Engineer: The target is the energy transducer TonB from Prevotella sp.: MKTINCIIMLLGMCMTINAQGLKTYSAHISVMKVEKKVEDKVFDVVEQYPSFPGGEGAMFSYISNNLQYPEKAQKNGIQGRVFIKFIVEKDGSISNVEVNRSVDPDLDNEAMRVIKNMPKWNPAKQNGTEVRAYYYVPVAFRLK

The starting design is a 78-residue minibinder: KKKIKKILKNIATMLFHLYMRIIDDEDPDFAVEMYATITEIADDDDDDDDDDKIKKIYEYLFIFMFYIIIKIYKKIKK

Predicted structure:
């Protein structure tokens, strides 16, 4: 039941893009709001997602430049892509940093460290108002 | 046209977040590469071929959406 609803949402999003993208998209987002709970709500779907200063390219460069391969994992040949889930607050600060997909405890901890040390993001916006939103970042650990 | 690229980038982010919430995939590299490719094309400031860039983004979005649908279907069948 839940998975079928996801497929329907996906197809509906596609039709929205093809038919009347901007207007329909804005209308759907507005209807989904619950006024009384909006201030504390953390959005999964927003009109404007949070962004790292300088864009997604700058974000990946920041991660690459600040990532330190844990020695134990490196010696053991452990590689992978750790997925970190966090909240971007209304002021752009990062909170609730957690591992969404784990690879190895040492890699997970380093990925979280890099995310926690990021500068403030541009916050998400919904109907012109800054909102709290979830974000997912892949952190790749590859050995040469 | 810059507005369209921004909307399409938001949709790619939404699809990637949906993938992350629903699909527990052993090999997520394709989803990450699709997301990264779409966002790189959308963030490109080169205005020479914006119509071609938008067309590429549409093609990649349909492929990514189809990929996600297949993954959801496989998860249901298990």
């Amino acid at each position: 039941m839940k998975t079928i609803n996801c497929i329907i949402m996906l197809l509906g999003m596609c039709m929205t893009i093809n038919a009347q993208g901007l207007k329909t998209y804005s209308a759907h987002i507005s209807v989904m709001k619950v006024e009384k709970k909006v201030e504390d709500k953390v959005f999964d779907v927003v009109e404007q997602y949070p962004s790292f200063p300088g864009g997604e390219g700058a974000m990946f460069s920041y991660i690459s430049n600040n990532l330190q391969y844990p020695e134990k994992a490196q010696k053991n040949g452990i590689q992978g892509r750790v997925f970190i889930k966090f909240i971007v607050e209304k002021d752009g600060s990062i909170s609730n940093v957690e591992v969404n997909r784990s690879v190895d405890p040492d890699l997970d901890n380093e990925a979280m460290r890099v995310i926690k040390n990021m500068p403030k993001w541009n916050p998400a916006k919904q109907n012109g108002t800054e909102v709290r939103a979830y974000y997912y970042v892949p952190v790749a650990f590859r050995l040469k | 046209k810059k507005k369209i690229k921004k909307i399409l980038k938001n949709i790619a982010t939404m699809l990637f977040h949906l993938y992350m919430r629903i699909i527990d995939d052993e090999d997520p590299d394709f989803a990450v590469e699709m997301y990264a490719t779409i966002t790189e094309i959308a963030d490109d400031d080169d205005d020479d071929d914006d119509d071609d860039k938008i067309k590429k983004i549409y093609e990649y979005l349909f492929i990514f959406m189809f990929y996600i649908i297949i993954k959801i279907y496989k998860k249901i069948k298990k």

How does it sit?

Analyst: Every structure and binding outcome here is computed, not measured. The binder's first helix lays T13, M14, F16, H17 and M20 across a largely aromatic target surface of Y49, F83, Y135, Y136 and P138. Its second helix adds packing from P28 and V32, and salt bridges from D29 to target R81 and R142.

Engineer: True or false: K9→E/I23→L/D25→P/I76→M weakens binding.

Analyst: True, it is predicted to become far weaker. Binder I23 has a backbone hydrogen bond to target R101, and proline at nearby 25 might distort that region. The mutant has no reliable placement, though, so the cause is uncertain.

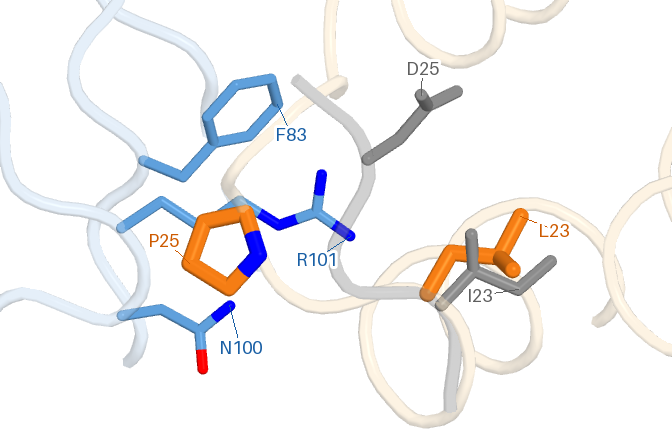
D25→P and I23→L overlaid on the baseline pose near target N100 and R101, with old side chains gray, new ones orange and target residues blue. Each close-up shows one of several predicted models, with close polar atoms joined by dashes; the text counts only contacts that most of the models share.

Engineer: Suppose N10→L/I68→Y/I72→T/I76→H were introduced. What would happen?

Analyst: Predicted binding drops sharply, leaving no dependable pose. Leucine lacks the amide with which binder N10 could hydrogen-bond to target E47's backbone. The other substitutions lie off the interface but might disturb the binder's third helix.

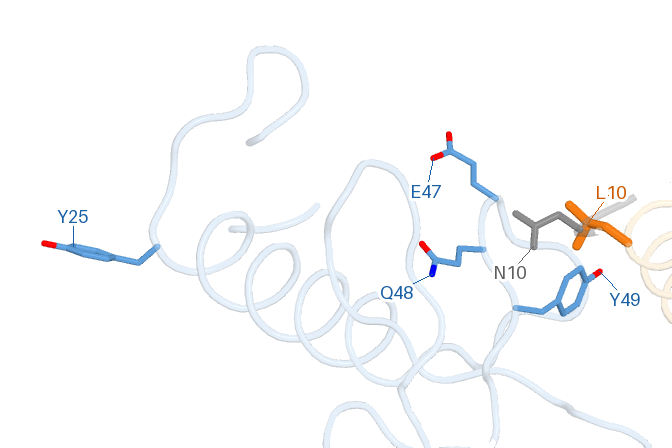
N10→L beside target E47, Q48 and Y49.

Engineer: True or false: relative to the baseline, H17→K/D29→E/Y35→S/D43→L favors binding.

Analyst: False; it is predicted to disfavor binding strongly, and no clear pose emerges. Binder H17's ring packs among target Y49, Y135 and Y136, and binder Y35 hydrogen-bonds to Y135. Losing both rings may matter, though altering D29's salt bridges could too.

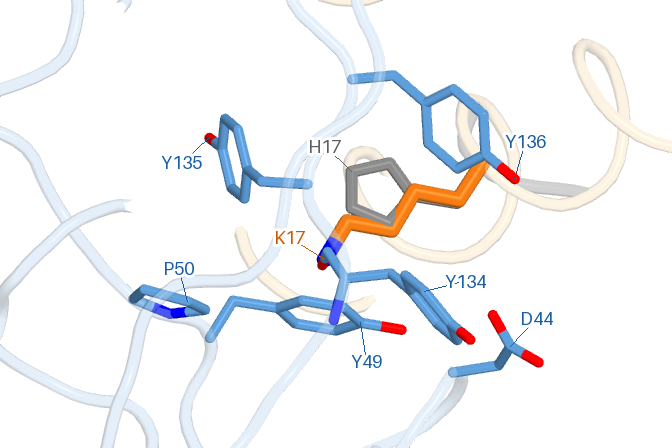
H17→K overlaid on the baseline pose among target Y49, Y135 and Y136.

Engineer: Predict how K6→H/I11→Y/M20→W/I72→Q affects complex formation.

Analyst: It is predicted to be heavily disfavored, with no trustworthy pose. Binder M20 fits against target F83, N100, R101 and Y136, where rigid tryptophan may be too bulky.

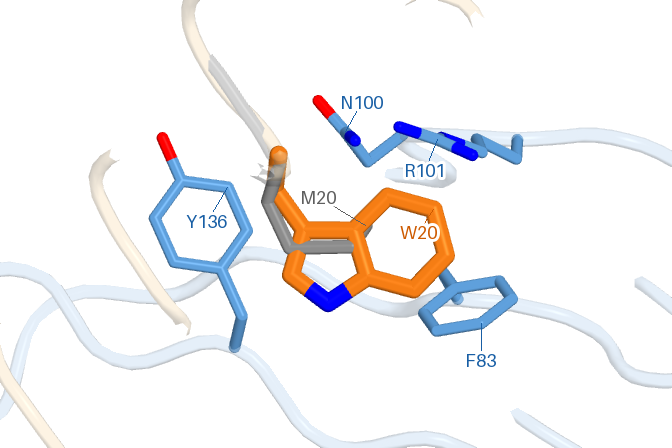
M20→W overlaid on the baseline pose near target F83, R101 and Y136.

Engineer: Is it true that M65→W makes a weaker binder?

Analyst: No; predicted binding barely shifts. Binder M65 has no consistent target contact. Tryptophan reaches target I7, outside the main site, without apparent benefit.

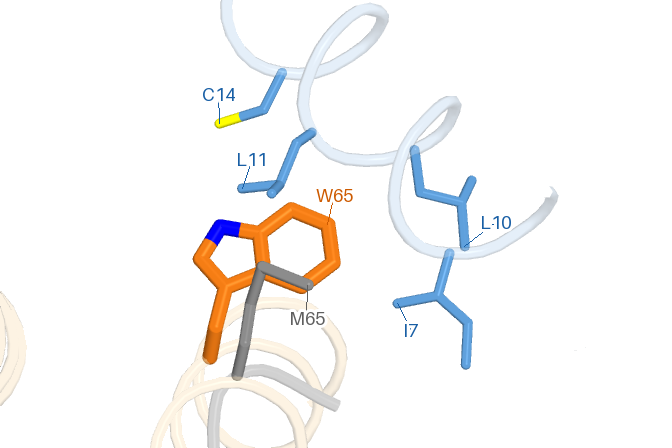
M65→W near target I7, L10 and L11.

Engineer: Suppose D25→F were introduced alone?

Analyst: Binding would probably weaken, and the pose becomes uncertain. Binder D25 only grazes target R101, so direct contacts explain little. Aspartate may support the loop's shape or complement the arginine's charge.

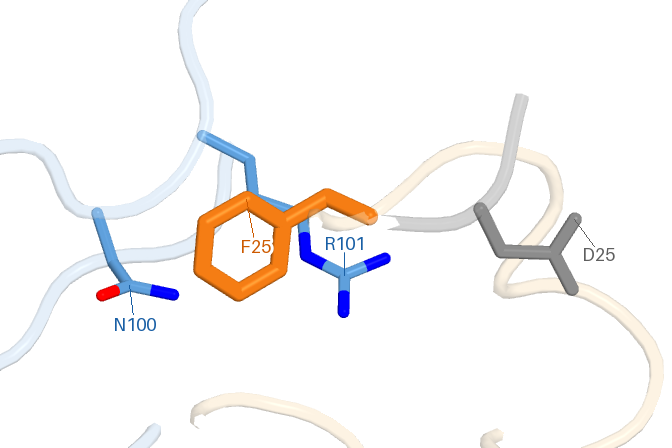
D25→F overlaid on the baseline pose near target N100 and R101.

Engineer: True or false: K9→Q/L18→V/I76→V favors binding over the baseline.

Analyst: False; predicted binding falls, without a settled pose. Only binder K9 touches the target, faintly, at E56. Lost charge attraction or valine's poorer fit in helices could contribute.

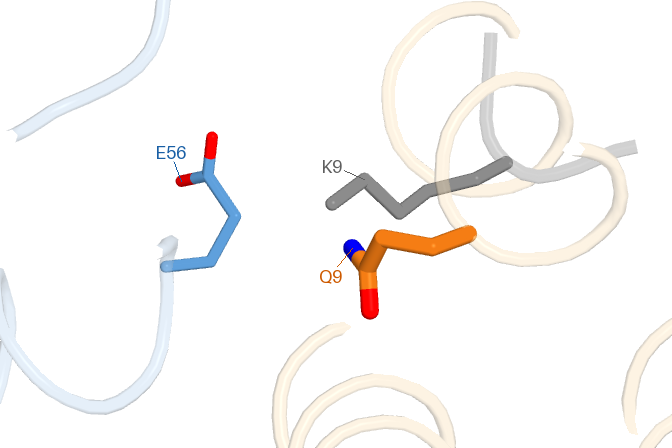
K9→Q near target E56.

Engineer: What does I72→Q alone do to complex formation?

Analyst: It is predicted to leave it essentially unaffected. Neither side chain holds a target contact, suggesting this substitution does not by itself explain the loss in the M20→W mutant.

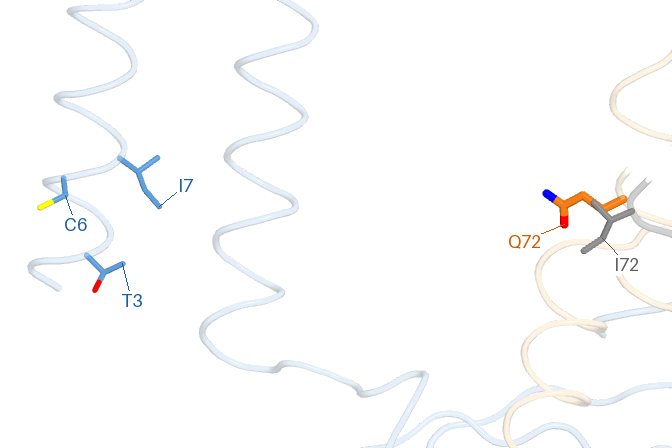
I72→Q with target T3, C6 and I7.

Engineer: True or false: T13→I weakens binding.

Analyst: False, predicted binding becomes far stronger. Like threonine, isoleucine packs against target Y49 and Y135, but it replaces a hydroxyl with hydrocarbon that likely suits those rings better. Binder F16 gains packing on target Y136, and binder Y35 and A36 on target F60, while N10's bond to target E47 disappears. This becomes the baseline.

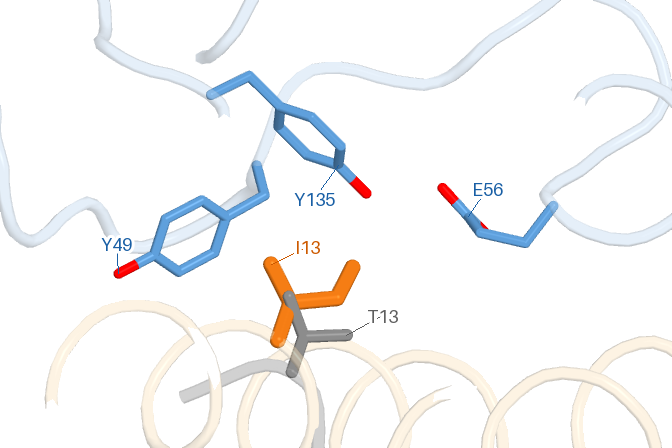
T13→I beside target Y49 and Y135.

Engineer: Suppose L18→P/R21→K/V32→D/I69→W were added?

Analyst: Binding is expected to weaken greatly, with no credible pose. Proline probably disrupts the binder's first helix, and aspartate puts charge where binder V32 packs against target R81, F83 and P138. Neither is tested alone.

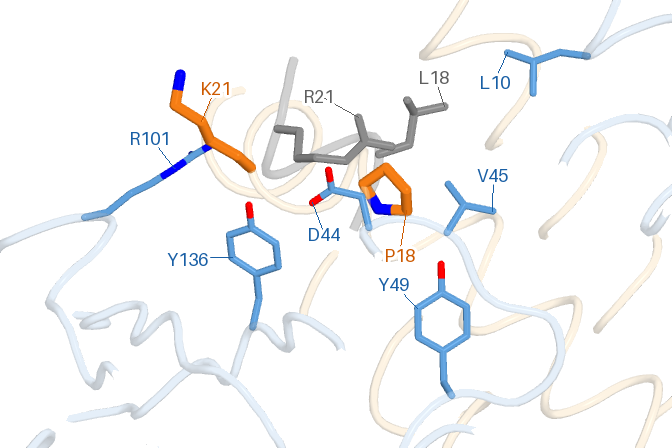
R21→K and L18→P overlaid on the baseline pose near target D44, V45 and Y136.

Engineer: True or false: I4→V/I7→V/D43→A improves on the baseline.

Analyst: False; it is predicted to disfavor binding. Alanine loses binder D43's hydrogen bond to target E56's backbone, and N10 regaining its bond to target E47 apparently does not compensate. The valines make no lasting target contact but might loosen the binder's own packing.

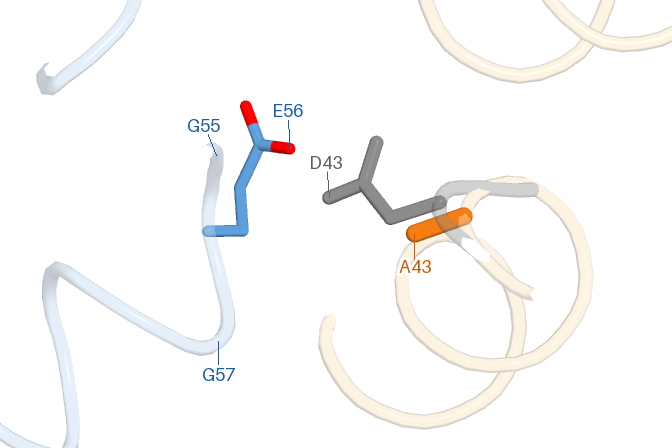
D43→A beside target G55, E56 and G57.

Engineer: Predict the effect of R21→I/A36→K/K78→Q on complex formation.

Analyst: It is predicted to be favored. Binder I21 keeps arginine's packing on target D44 and Y136, suggesting nonpolar surface suffices there. K36 still packs on target F60, and position 78 stays off the interface. Binder D24 gains a salt bridge to target R101, while I23's bond to R101 and N10's packing on target Y49 vanish. The credit cannot be divided, and all three substitutions join the baseline.

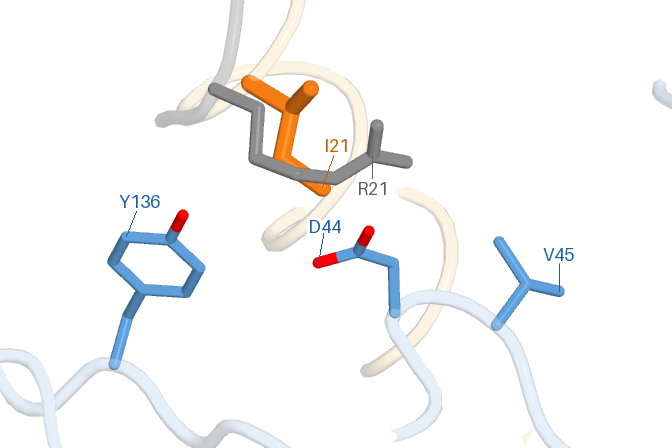
R21→I beside target D44, V45 and Y136.

Engineer: True or false: K6→N/N10→Q/D24→N/T37→E makes a weaker binder.

Analyst: False, it is predicted to be stronger. Binder N6 hydrogen-bonds to target Q48, where lysine only packed. The longer Q10 keeps asparagine's bond to target Y49's backbone and adds packing on Q48. N24 trades the salt bridge for side-chain and backbone hydrogen bonds to target R101, while E37 stays clear. Neutral amides seem to suit these polar edges, and all four substitutions carry forward.

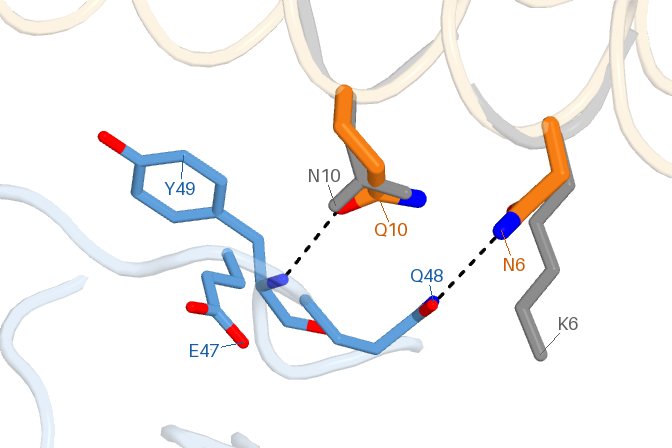
N10→Q and K6→N beside target E47, Q48 and Y49.

Engineer: Suppose Q10→E/E26→N/E33→D were introduced?

Analyst: Binding would probably weaken. Binder E10 keeps glutamine's contacts, position 26 loses a faint touch on target R101, and D33 gains a salt bridge to target R81. The pose shifts, adding some packing but costing N6's bond to target Q48 and M14's contact with target V45. Negative charge near target E47 may be unwelcome.

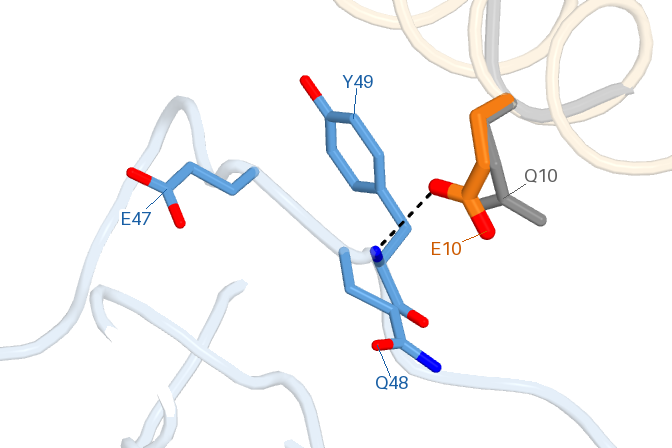
Q10→E near target E47, Q48 and Y49, with the old binder overlaid on the new pose.

Engineer: True or false: H17→Y/D25→E/E26→D/P28→F favors binding over the baseline.

Analyst: False; predicted binding is far worse, and the placement unresolved. Tyrosine may crowd the target tyrosines around binder H17. The other substitutions could disturb D25's backbone bond to target R101 or P28's packing on target F83.

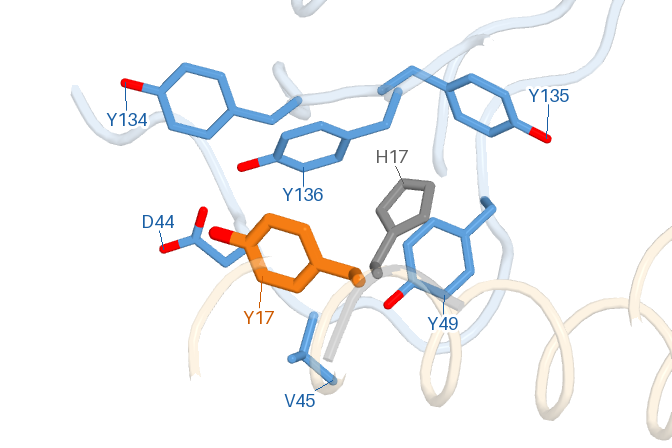
H17→Y overlaid on the baseline pose among target Y49, Y135 and Y136.

Engineer: Predict how N6→I/K9→G/H17→R affects complex formation.

Analyst: It is predicted to be strongly disfavored. Binder R17 gains a salt bridge to target D44 and bonds to the D44 and Y134 backbones, but loses histidine's packing on target Y135. Binder I13 also loses Y135, Q10 and M14 lose packing, and I6 cannot hydrogen-bond to target Q48. Glycine may destabilize the helix too. The added polar contacts seem insufficient compensation.

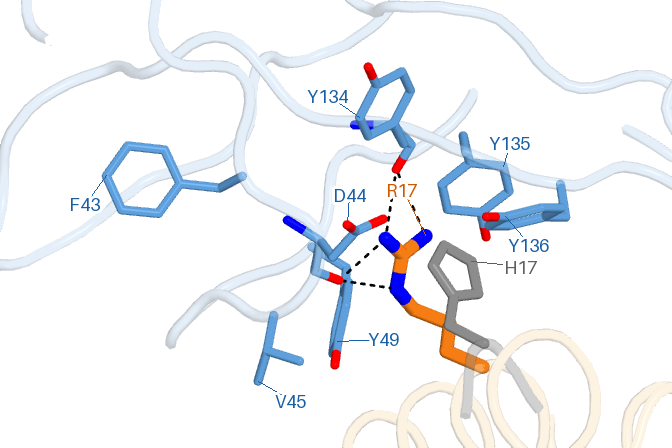
H17→R near target D44, Y49, Y134 and Y136.

Engineer: Which design is best overall?

Analyst: The one carrying K6→N/N10→Q/T13→I/R21→I/D24→N/A36→K/T37→E/K78→Q, with a confidently modelled interface and predicted binding far above the start: KKKIKNILKQIAIMLFHLYMIIINDEDPDFAVEMYKEITEIADDDDDDDDDDKIKKIYEYLFIFMFYIIIKIYKKIKQ

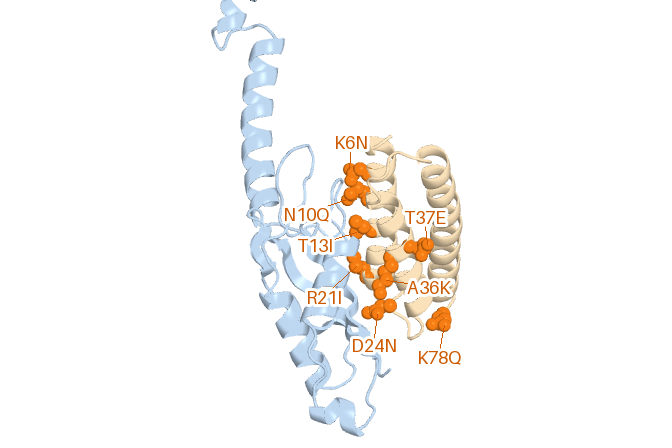
The final complex, with the target pale blue, the binder pale orange and side chains that differ from the start as orange spheres.

Engineer: What does this target want from a binder?

Analyst: The predictions favor nonpolar packing on its aromatic surface, most clearly isoleucine at binder position 13 against target Y49 and Y135. Binder M14, F16, M20, I21, P28 and V32 extend that packing, while Y35 and K36 cover target F60. Histidine looks best kept at 17, although its replacements all come with other substitutions.

At the edges, they favor amides at binder positions 6, 10 and 24, facing target Q48, Y49 and R101. They also favor keeping D25 near target R101, D29 paired with target R81, and D43 at target E56's backbone.

They argue against phenylalanine at 25 and, less conclusively, extra bulk at 20, negative charge at 10 or 32, and proline or glycine within the first helix. An added salt bridge is no guarantee of better predicted binding, especially when established packing is lost.